# Engineering a nanobody against Archaeoglobus AF_0666

The target was the UPF0251 protein AF_0666 from Archaeoglobus.

Target sequence: MFRWRKGKCRGRKLRDIYISGLPAVRAMIPEPGTGKKPVAINLAEAEALRLVDYEEMSFDDAAAKMGVSKATVWRLVNAARKKMAKAVFEGRAILITKGGELERL

Starting nanobody, numbered sequentially along the chain: QVQLQESGGGLVQAGGSLRLSCVASGRTSKEDLMVWFRQAPGKERKFVAAISDLSTIYAESVKGRFTISRDNAKNTVHLQMNSLKPEDTAVYYCHSFNEDYDDFYWGKGTQVTVSS

Co-folded model of the target and the binder:
Amino acid sequence: MFRWRKGKCRGRKLRDIYISGLPAVRAMIPEPGTGKKPVAINLAEAEALRLVDYEEMSFDDAAAKMGVSKATVWRLVNAARKKMAKAVFEGRAILITKGGELERL
Amino acid sequence: QVQLQESGGGLVQAGGSLRLSCVASGRTSKEDLMVWFRQAPGKERKFVAAISDLSTIYAESVKGRFTISRDNAKNTVHLQMNSLKPEDTAVYYCHSFNEDYDDFYWGKGTQVTVSS
């Protein structure tokens, strides 16, 4: 179990997001590659995608597990889905990032 | 506003090594993706290596020869280039990117020339 918190965003205080699983990989490599920079998917996006699309949880259950609103889950899942599509159709690697402060609980 | 300054380029014989540095100043974040690109004469800029707050990735042509690293205390990214080949000759650019805020910045580049 991890607590994730995005760094300062224009001086605003941001909520904790709870992550219960980490990706098995740090990157996905396209074949062939196009020489373009990688697409970054942060751990909060990866967690939302895992719970909703891999574990097939409802948005309500995923929101409860992550300690956030359904709207937050929806935004994270949609960002992850768009980044996955972008990687495939632009021939870009996917690089997993923290994208925030991560603390093991 | 982020400003990026590369250094460490130069002329080196094939098989040699160089270490590039990229110092970031201004409003920086540890969460930014830092990328090295290179551009050979008459060609497009191509991805070389990237480092995030979690992991690194390399273009296939440099894997095993180049190492990217980051010193967050100094806001500096390095590219250690070993076993250099003439095909590595290019202007090397440091690039900072945060996809969530659509913020991106480029350095002015540093020339690397590898002679046979």
């Amino acid at each position: 179990m991890f607590r994730w918190r995005k760094g300062k965003c224009r001086g605003r205080k941001l909520r904790d997001i709870y992550i219960s699983g980490l990706p098995a990989v740090r990157a996905m490599i396209p074949e062939p590659g196009t020489g373009k920079k990688p697409v970054a998917i942060n751990l909060a996006e990866a967690e939302a995608l895992r719970l909703v699309d891999y574990e097939e949880m409802s948005f309500d259950d995923a929101a409860a597990k992550m300690g956030v609103s359904k709207a937050t889950v929806w935004r994270l899942v949609n960002a992850a889905r768009k980044k996955m599509a972008k990687a495939v159709f632009e021939g870009r690697a996917i690089l997993i990032t923290k994208g925030g402060e991560l603390e093991r609980l | 506003q982020v400003q990026l300054q590369e250094s460490g380029g130069g002329l080196v014989q094939a098989g040699g090594s160089l270490r590039l540095s990229c110092v970031a100043s201004g409003r920086t974040s540890k969460e930014d993706l830092m990328v090295w690109f290179r551009q050979a004469p008459g060609k497009e800029r191509k991805f070389v290596a990237a480092i995030s707050d979690l992991s690194t990735i390399y273009a296939e042509s440099v894997k095993g020869r180049f190492t990217i690293s980051r010193d967050n205390a100094k806001n500096t990214v390095h590219l250690q280039m070993n076993s250099l080949k003439p095909e590595d000759t290019a202007v090397y650019y440091c690039h900072s990117f945060n996809e969530d805020y659509d913020d991106f910045y480029w350095g002015k580049g540093t020339q690397v020339t590898v002679s046979s």

Every structure and outcome below reflects a computed view of the interface rather than a laboratory measurement.

1. The first design was E31Y + L33V, both in CDR1. E31 had hydrogen-bonded to the backbone of target G7 and touched G99, while L33 grazed target P38 and L95. The pair was predicted to be beneficial and was kept. Y31 lay against target G7, G99 and G100 and hydrogen-bonded to E101 and the G100 backbone. A flat ring probably suited this exposed glycine backbone, although V33 may have contributed.

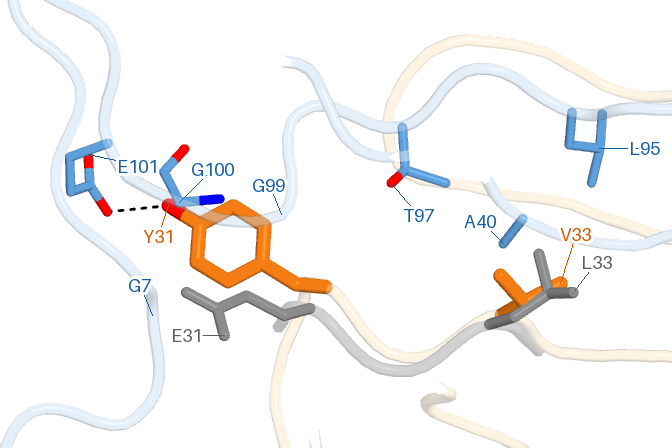
E31Y + L33V near target G7, L95, G99, G100 and E101, with old side chains gray, new ones orange and target residues blue. Here and below, any dashes link polar atoms that lie close in one sampled model; the text follows the consensus of the predictions, so the two can differ.

2. S52T + F97V changed a CDR2 serine that skimmed target L95, I96 and T97, and a CDR3 ring resting on target K37 and P38. The modelled interaction got weaker, and the pair was dropped. T52 met target T97, but V97 lost target K37, and the binder shifted, breaking the backbone hydrogen bond from its F47 to target G35. Either added bulk at 52 or lost bulk at 97 could have moved it.

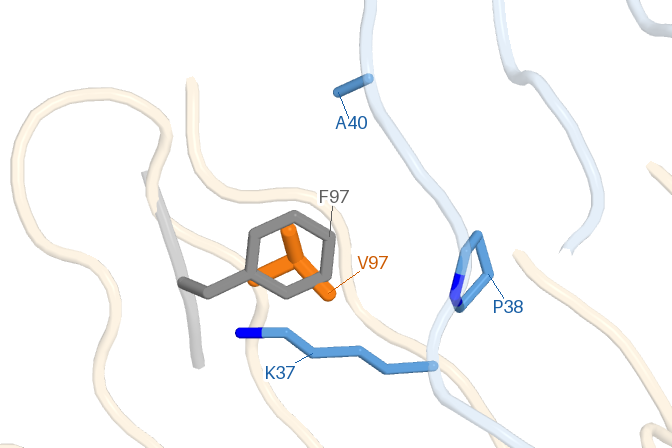
F97V beside target K37, P38 and A40.

3. Next came L54R + E99I. In CDR2, L54 had packed against target I96, T97 and K98; in CDR3, E99 had bonded to the target's A40 backbone and K83. The design was predicted to be strongly deleterious, and no reliable binding arrangement emerged. Placing a charge near target R26 and K98, or removing the glutamate's polar bonds, may have been responsible.

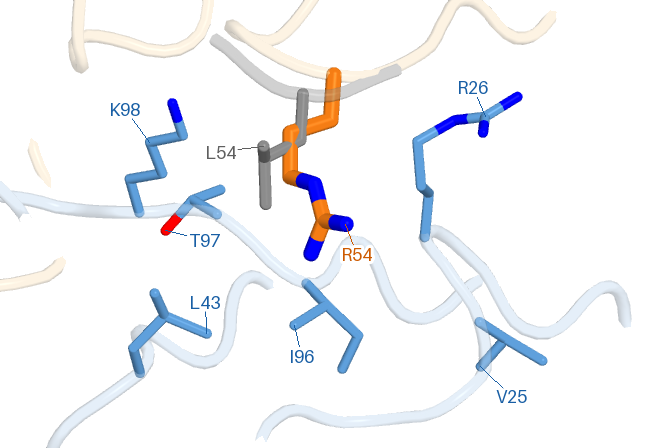
L54R among target R26, I96, T97 and K98.

4. S29D + H95W replaced a CDR1 serine without a lasting target contact and a CDR3 histidine hydrogen-bonded to target K37. It was far inferior by the score, and the binder could not be placed with confidence. Crowding by tryptophan was plausible, but an effect of D29 on its loop could not be excluded.

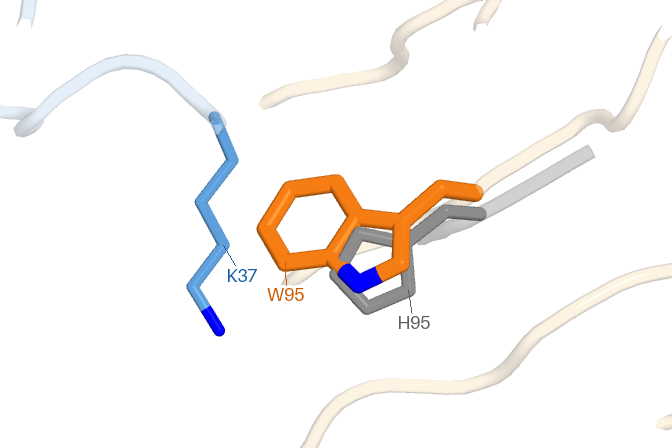
H95W beside target K37.

5. H95E + D100E altered the same partner of target K37, along with a CDR3 aspartate that touched target K6, hydrogen-bonded to N42 and lay near the like-charged E45. The pair was predicted to be harmful. E95 formed a salt bridge with target K37, but E100 kept only the K6 contact, and binder F97 and Y101 also lost contacts. The new bridge apparently did not repay these losses across CDR3.

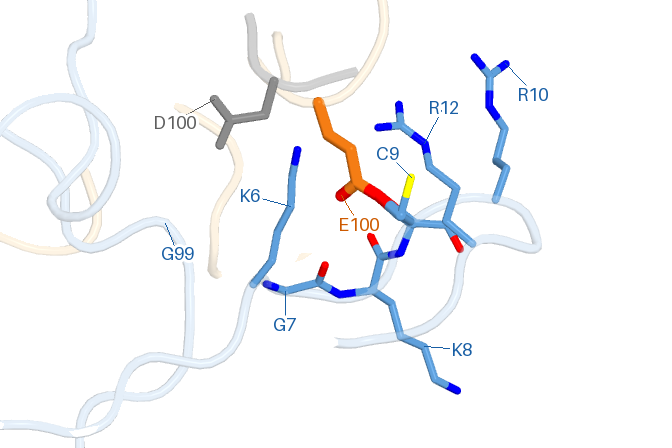
D100E near target K6, G7, R10 and R12.

6. In A50M + Y101E, the CDR2 alanine had rested on target P38, and the CDR3 tyrosine had contacted target K6 and the G7 backbone. These replacements were predicted to destabilize the complex greatly. M50 reached target L95 and binder E101 paired with target R92, while binder E99 lost its bonds to target A40 and K83. The new contacts seemed to come at the expense of the existing fit.

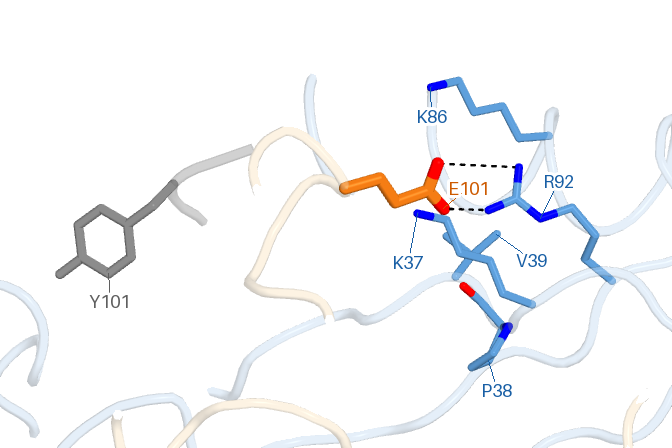
Y101E near target K37, K86 and R92, with the old binder laid onto the new pose.

7. S52I + Y101L enlarged the serine bordering target L95 to T97 and removed the tyrosine contacting target K6 and G7. The modelled interaction became much weaker, leaving no dependable structure to inspect. As in design 2, a branched side chain at 52 may have lacked room, though L101 was not tested separately.

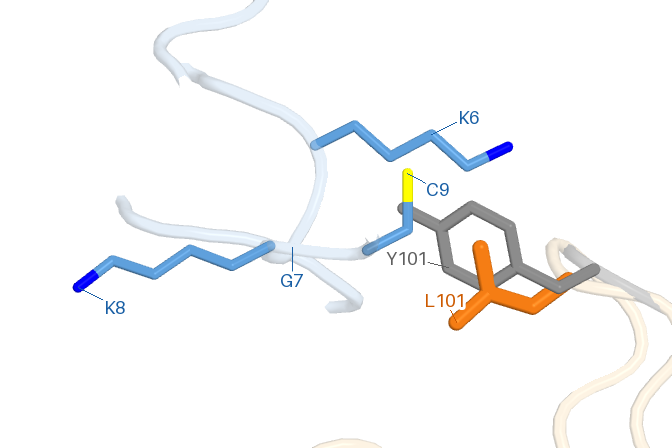
Y101L near target K6, G7, K8 and C9.

8. S52G + L54F trimmed that lightly engaged serine and enlarged the leucine lying on target I96, T97 and K98. The pair was predicted to be helpful and joined Y31 and V33 in the best design so far. F54 retained the leucine's contacts and added packing against target R26, while binder S55 gained contacts with target L95 and the I96 backbone. Glycine may have let CDR2 settle closer as the ring covered more surface.

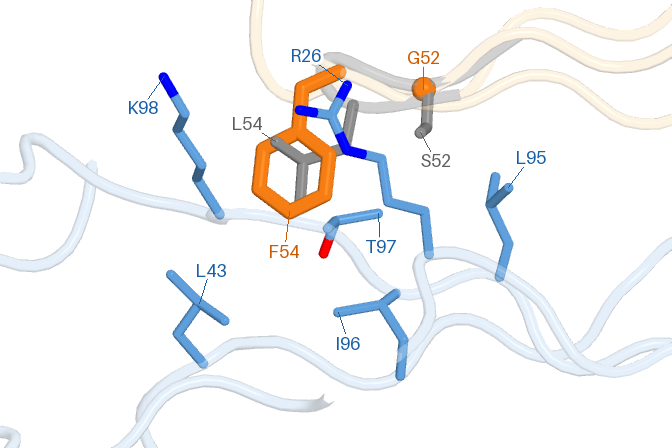
S52G + L54F among target R26, L95, I96, T97 and K98.

9. S55G + F104E followed. In CDR2, S55 had touched target R26 and L95 and hydrogen-bonded to the I96 backbone; in CDR3, F104 had only brushed target K37. The design was predicted to stabilize the complex, and both replacements were carried forward. G55 made little contact, but E104 formed a salt bridge with target K37. Charge pairing was a likely benefit, and glycine may also have eased the CDR2 turn.

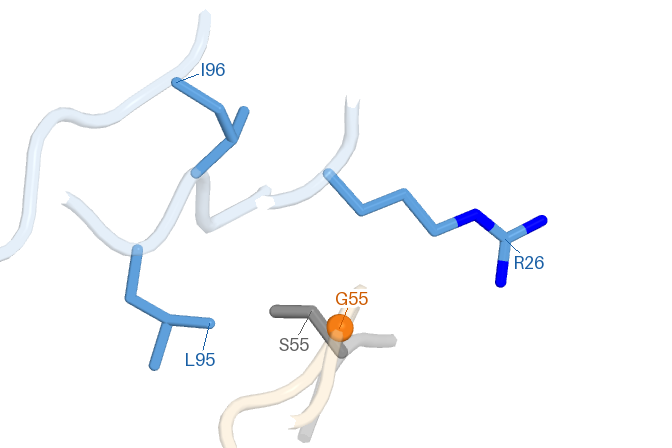
S55G beside target R26, L95 and I96.

10. Y31H + F54L changed the tyrosine on the target's glycines and the phenylalanine against target R26 and I96 to K98. The result was predicted to be neutral, so Y31 and F54 stayed. H31 still touched target G99 and G100 and hydrogen-bonded to E101, and L54 gave up only the packing on target R26. Each probably preserved the essential chemistry of its site.

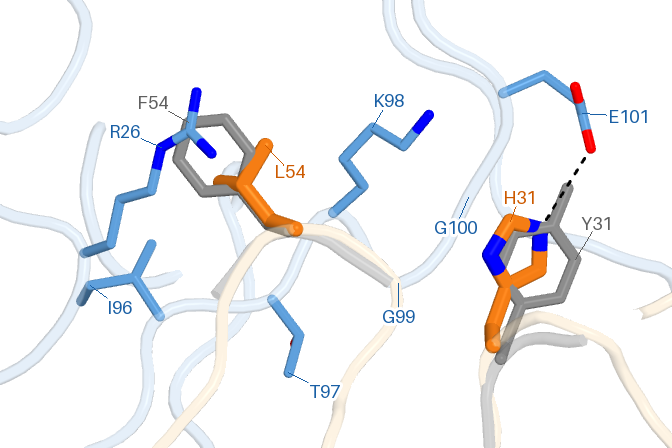
Y31H + F54L near target R26, I96, K98, G100 and E101.

11. D53N + E99R replaced two acidic residues. D53, in CDR2, had hydrogen-bonded to the backbone of target K98 and G99, while E99 had bonded to the target's A40 backbone and lain against K83. The design was predicted to be very harmful, and its binding mode was uncertain. Arginine might have been repelled by target K83, and asparagine might have held the backbone less well.

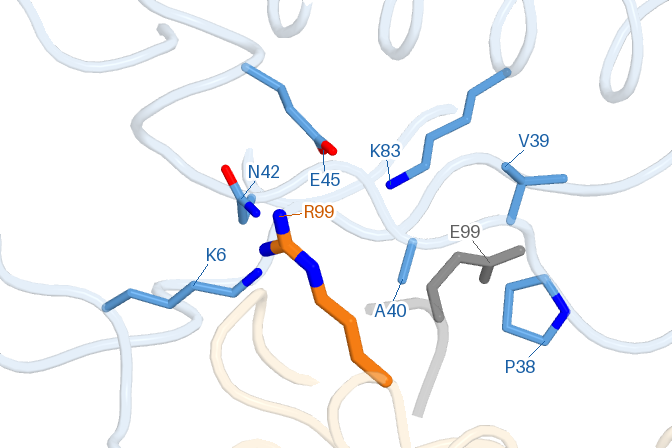
E99R near target A40, E45 and K83, with the variant laid onto the earlier design's pose.

12. K30Y + F54H exchanged a CDR1 lysine paired with target E101 and the ring covering target R26 and I96 to K98. By the score, it was far inferior to the best design so far. Y30 touched target C9 in place of the salt bridge, and H54 contacted only target R26. Lost nonpolar packing at 54 offered a reasonable, though unisolated, explanation.

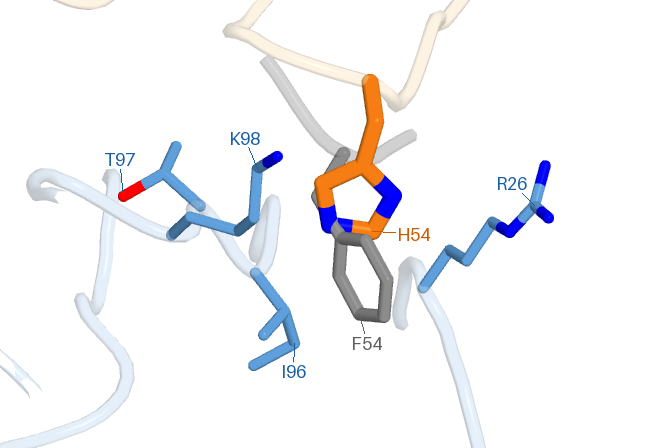
F54H among target R26, I96, T97 and K98.

13. D53I + F97A removed the aspartate bonded to the target's K98 and G99 backbone and the ring on target K37 and P38. A large destabilization was predicted, with no trustworthy placement of the binder. An isoleucine side chain cannot hydrogen-bond and alanine covers little surface, so either could have mattered.

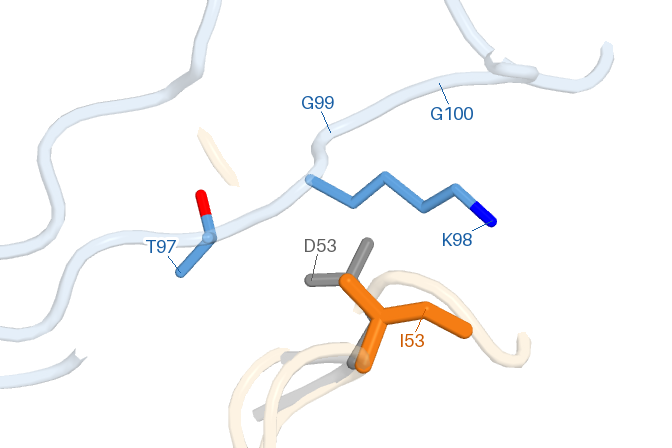
D53I beside target T97, K98, G99 and G100.

14. D53N + F97V made more conservative replacements at the same two contact sites. The modelled interaction again got much weaker, and the geometry remained unresolved. F97V had accompanied a smaller loss in design 2, which hinted that the charge of D53 mattered, although the surrounding sequence differed.

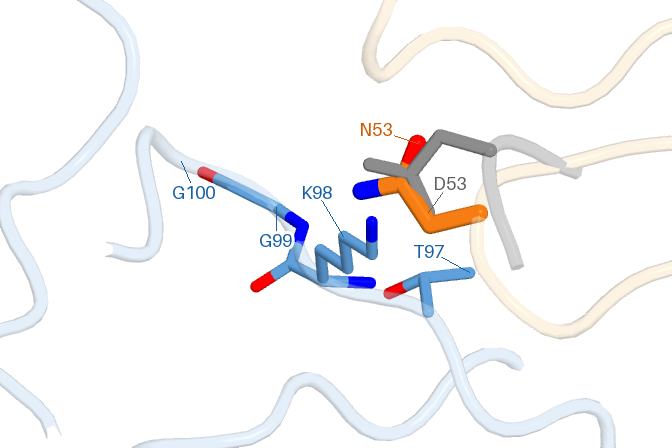
D53N beside target T97 to G100, with the variant laid onto the earlier design's pose.

15. Y31F + F54D removed the hydroxyl bonded to target E101 and the ring packed on target R26 and I96 to K98. The pair was predicted to be highly deleterious. F31 stayed on the target's glycines without the hydrogen bond, while D54 formed a salt bridge with target R26 but left I96, T97 and K98. Charge pairing appeared to be a poor substitute for packing here.

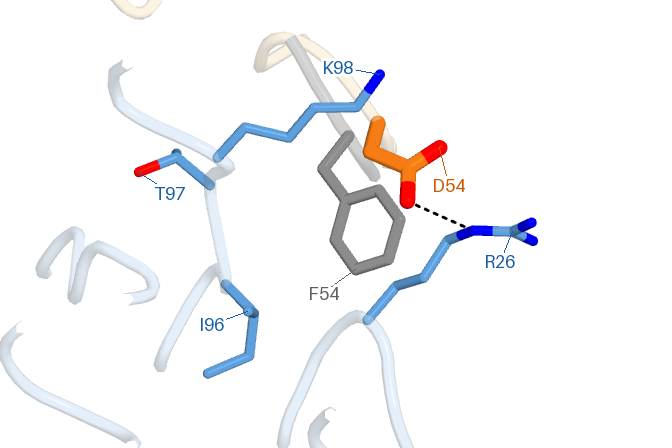
F54D among target R26, I96, T97 and K98.

16. G52K + Y101K put lysines in place of a glycine that grazed target L95 and a tyrosine that by now rested on target C9 and R10. The design was predicted to destabilize the complex severely. K52 reached target T97, K101 found no stable partner, and binder Y31 lost its packing on the target's glycines. Bulk at 52 may have pried the surfaces apart, consistent with designs 2 and 7.

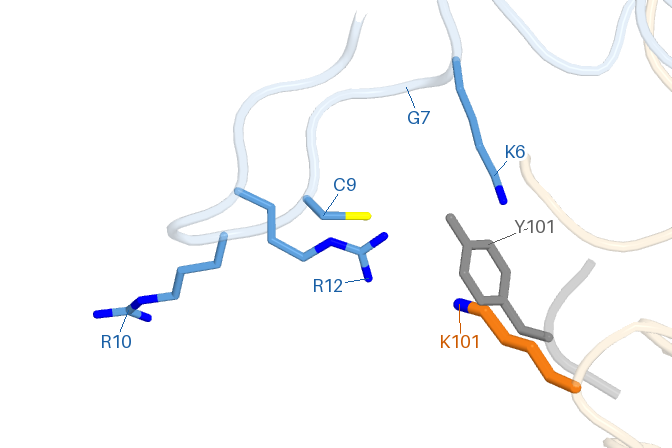
Y101K near target K6, C9, R10 and R12.

17. K30E + Y101R reversed the charge paired with target E101 and replaced the ring on target C9 and R10. The pair was predicted to be harmless but brought no gain and was not kept. Neither new residue held a persistent target contact. The old contacts therefore seemed dispensable, which shifted suspicion toward the replacements at 50, 52 and 54 in designs 6, 7, 12 and 16.

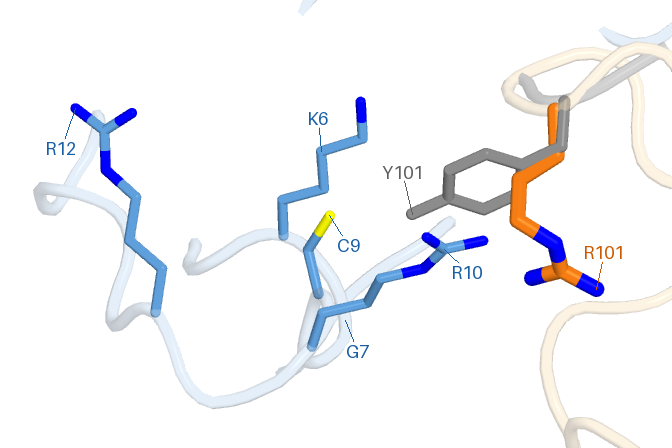
Y101R near target K6, C9, R10 and R12.

The best design overall was design 9, carrying E31Y + L33V + S52G + L54F + S55G + F104E. It was far superior to the starting nanobody by the score, and its interface was predicted with confidence.

Final sequence: QVQLQESGGGLVQAGGSLRLSCVASGRTSKYDVMVWFRQAPGKERKFVAAIGDFGTIYAESVKGRFTISRDNAKNTVHLQMNSLKPEDTAVYYCHSFNEDYDDEYWGKGTQVTVSS

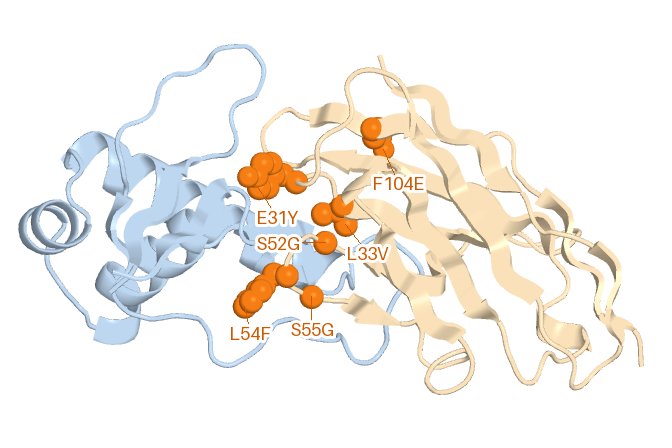
The whole final complex, with the target pale blue, the binder pale orange and side chains that differ from the start as orange spheres.

For this target, the predictions favored a close-fitting CDR2: glycine at 52 and 55, aspartate at 53 to bond with the target backbone, and phenylalanine or leucine at 54 over target I96 to K98. At binder position 31 they favored a ring that could also hydrogen-bond, either tyrosine or histidine. Around target K37 and P38 they favored binder H95, F97 and an acidic residue at 104, with binder E99 reaching target A40 and K83. Binder F37, F47 and I57 also carried the interface but were never varied, while positions 30 and 101 appeared more forgiving.

Because replacements came in pairs, these individual preferences remained inferences. The predictions argued against larger side chains at 50, 52 or 95, polar or charged ones at 54, smaller ones at 97, and loss of the acids at 53 and 99. They also disfavored new salt bridges gained at the cost of established packing.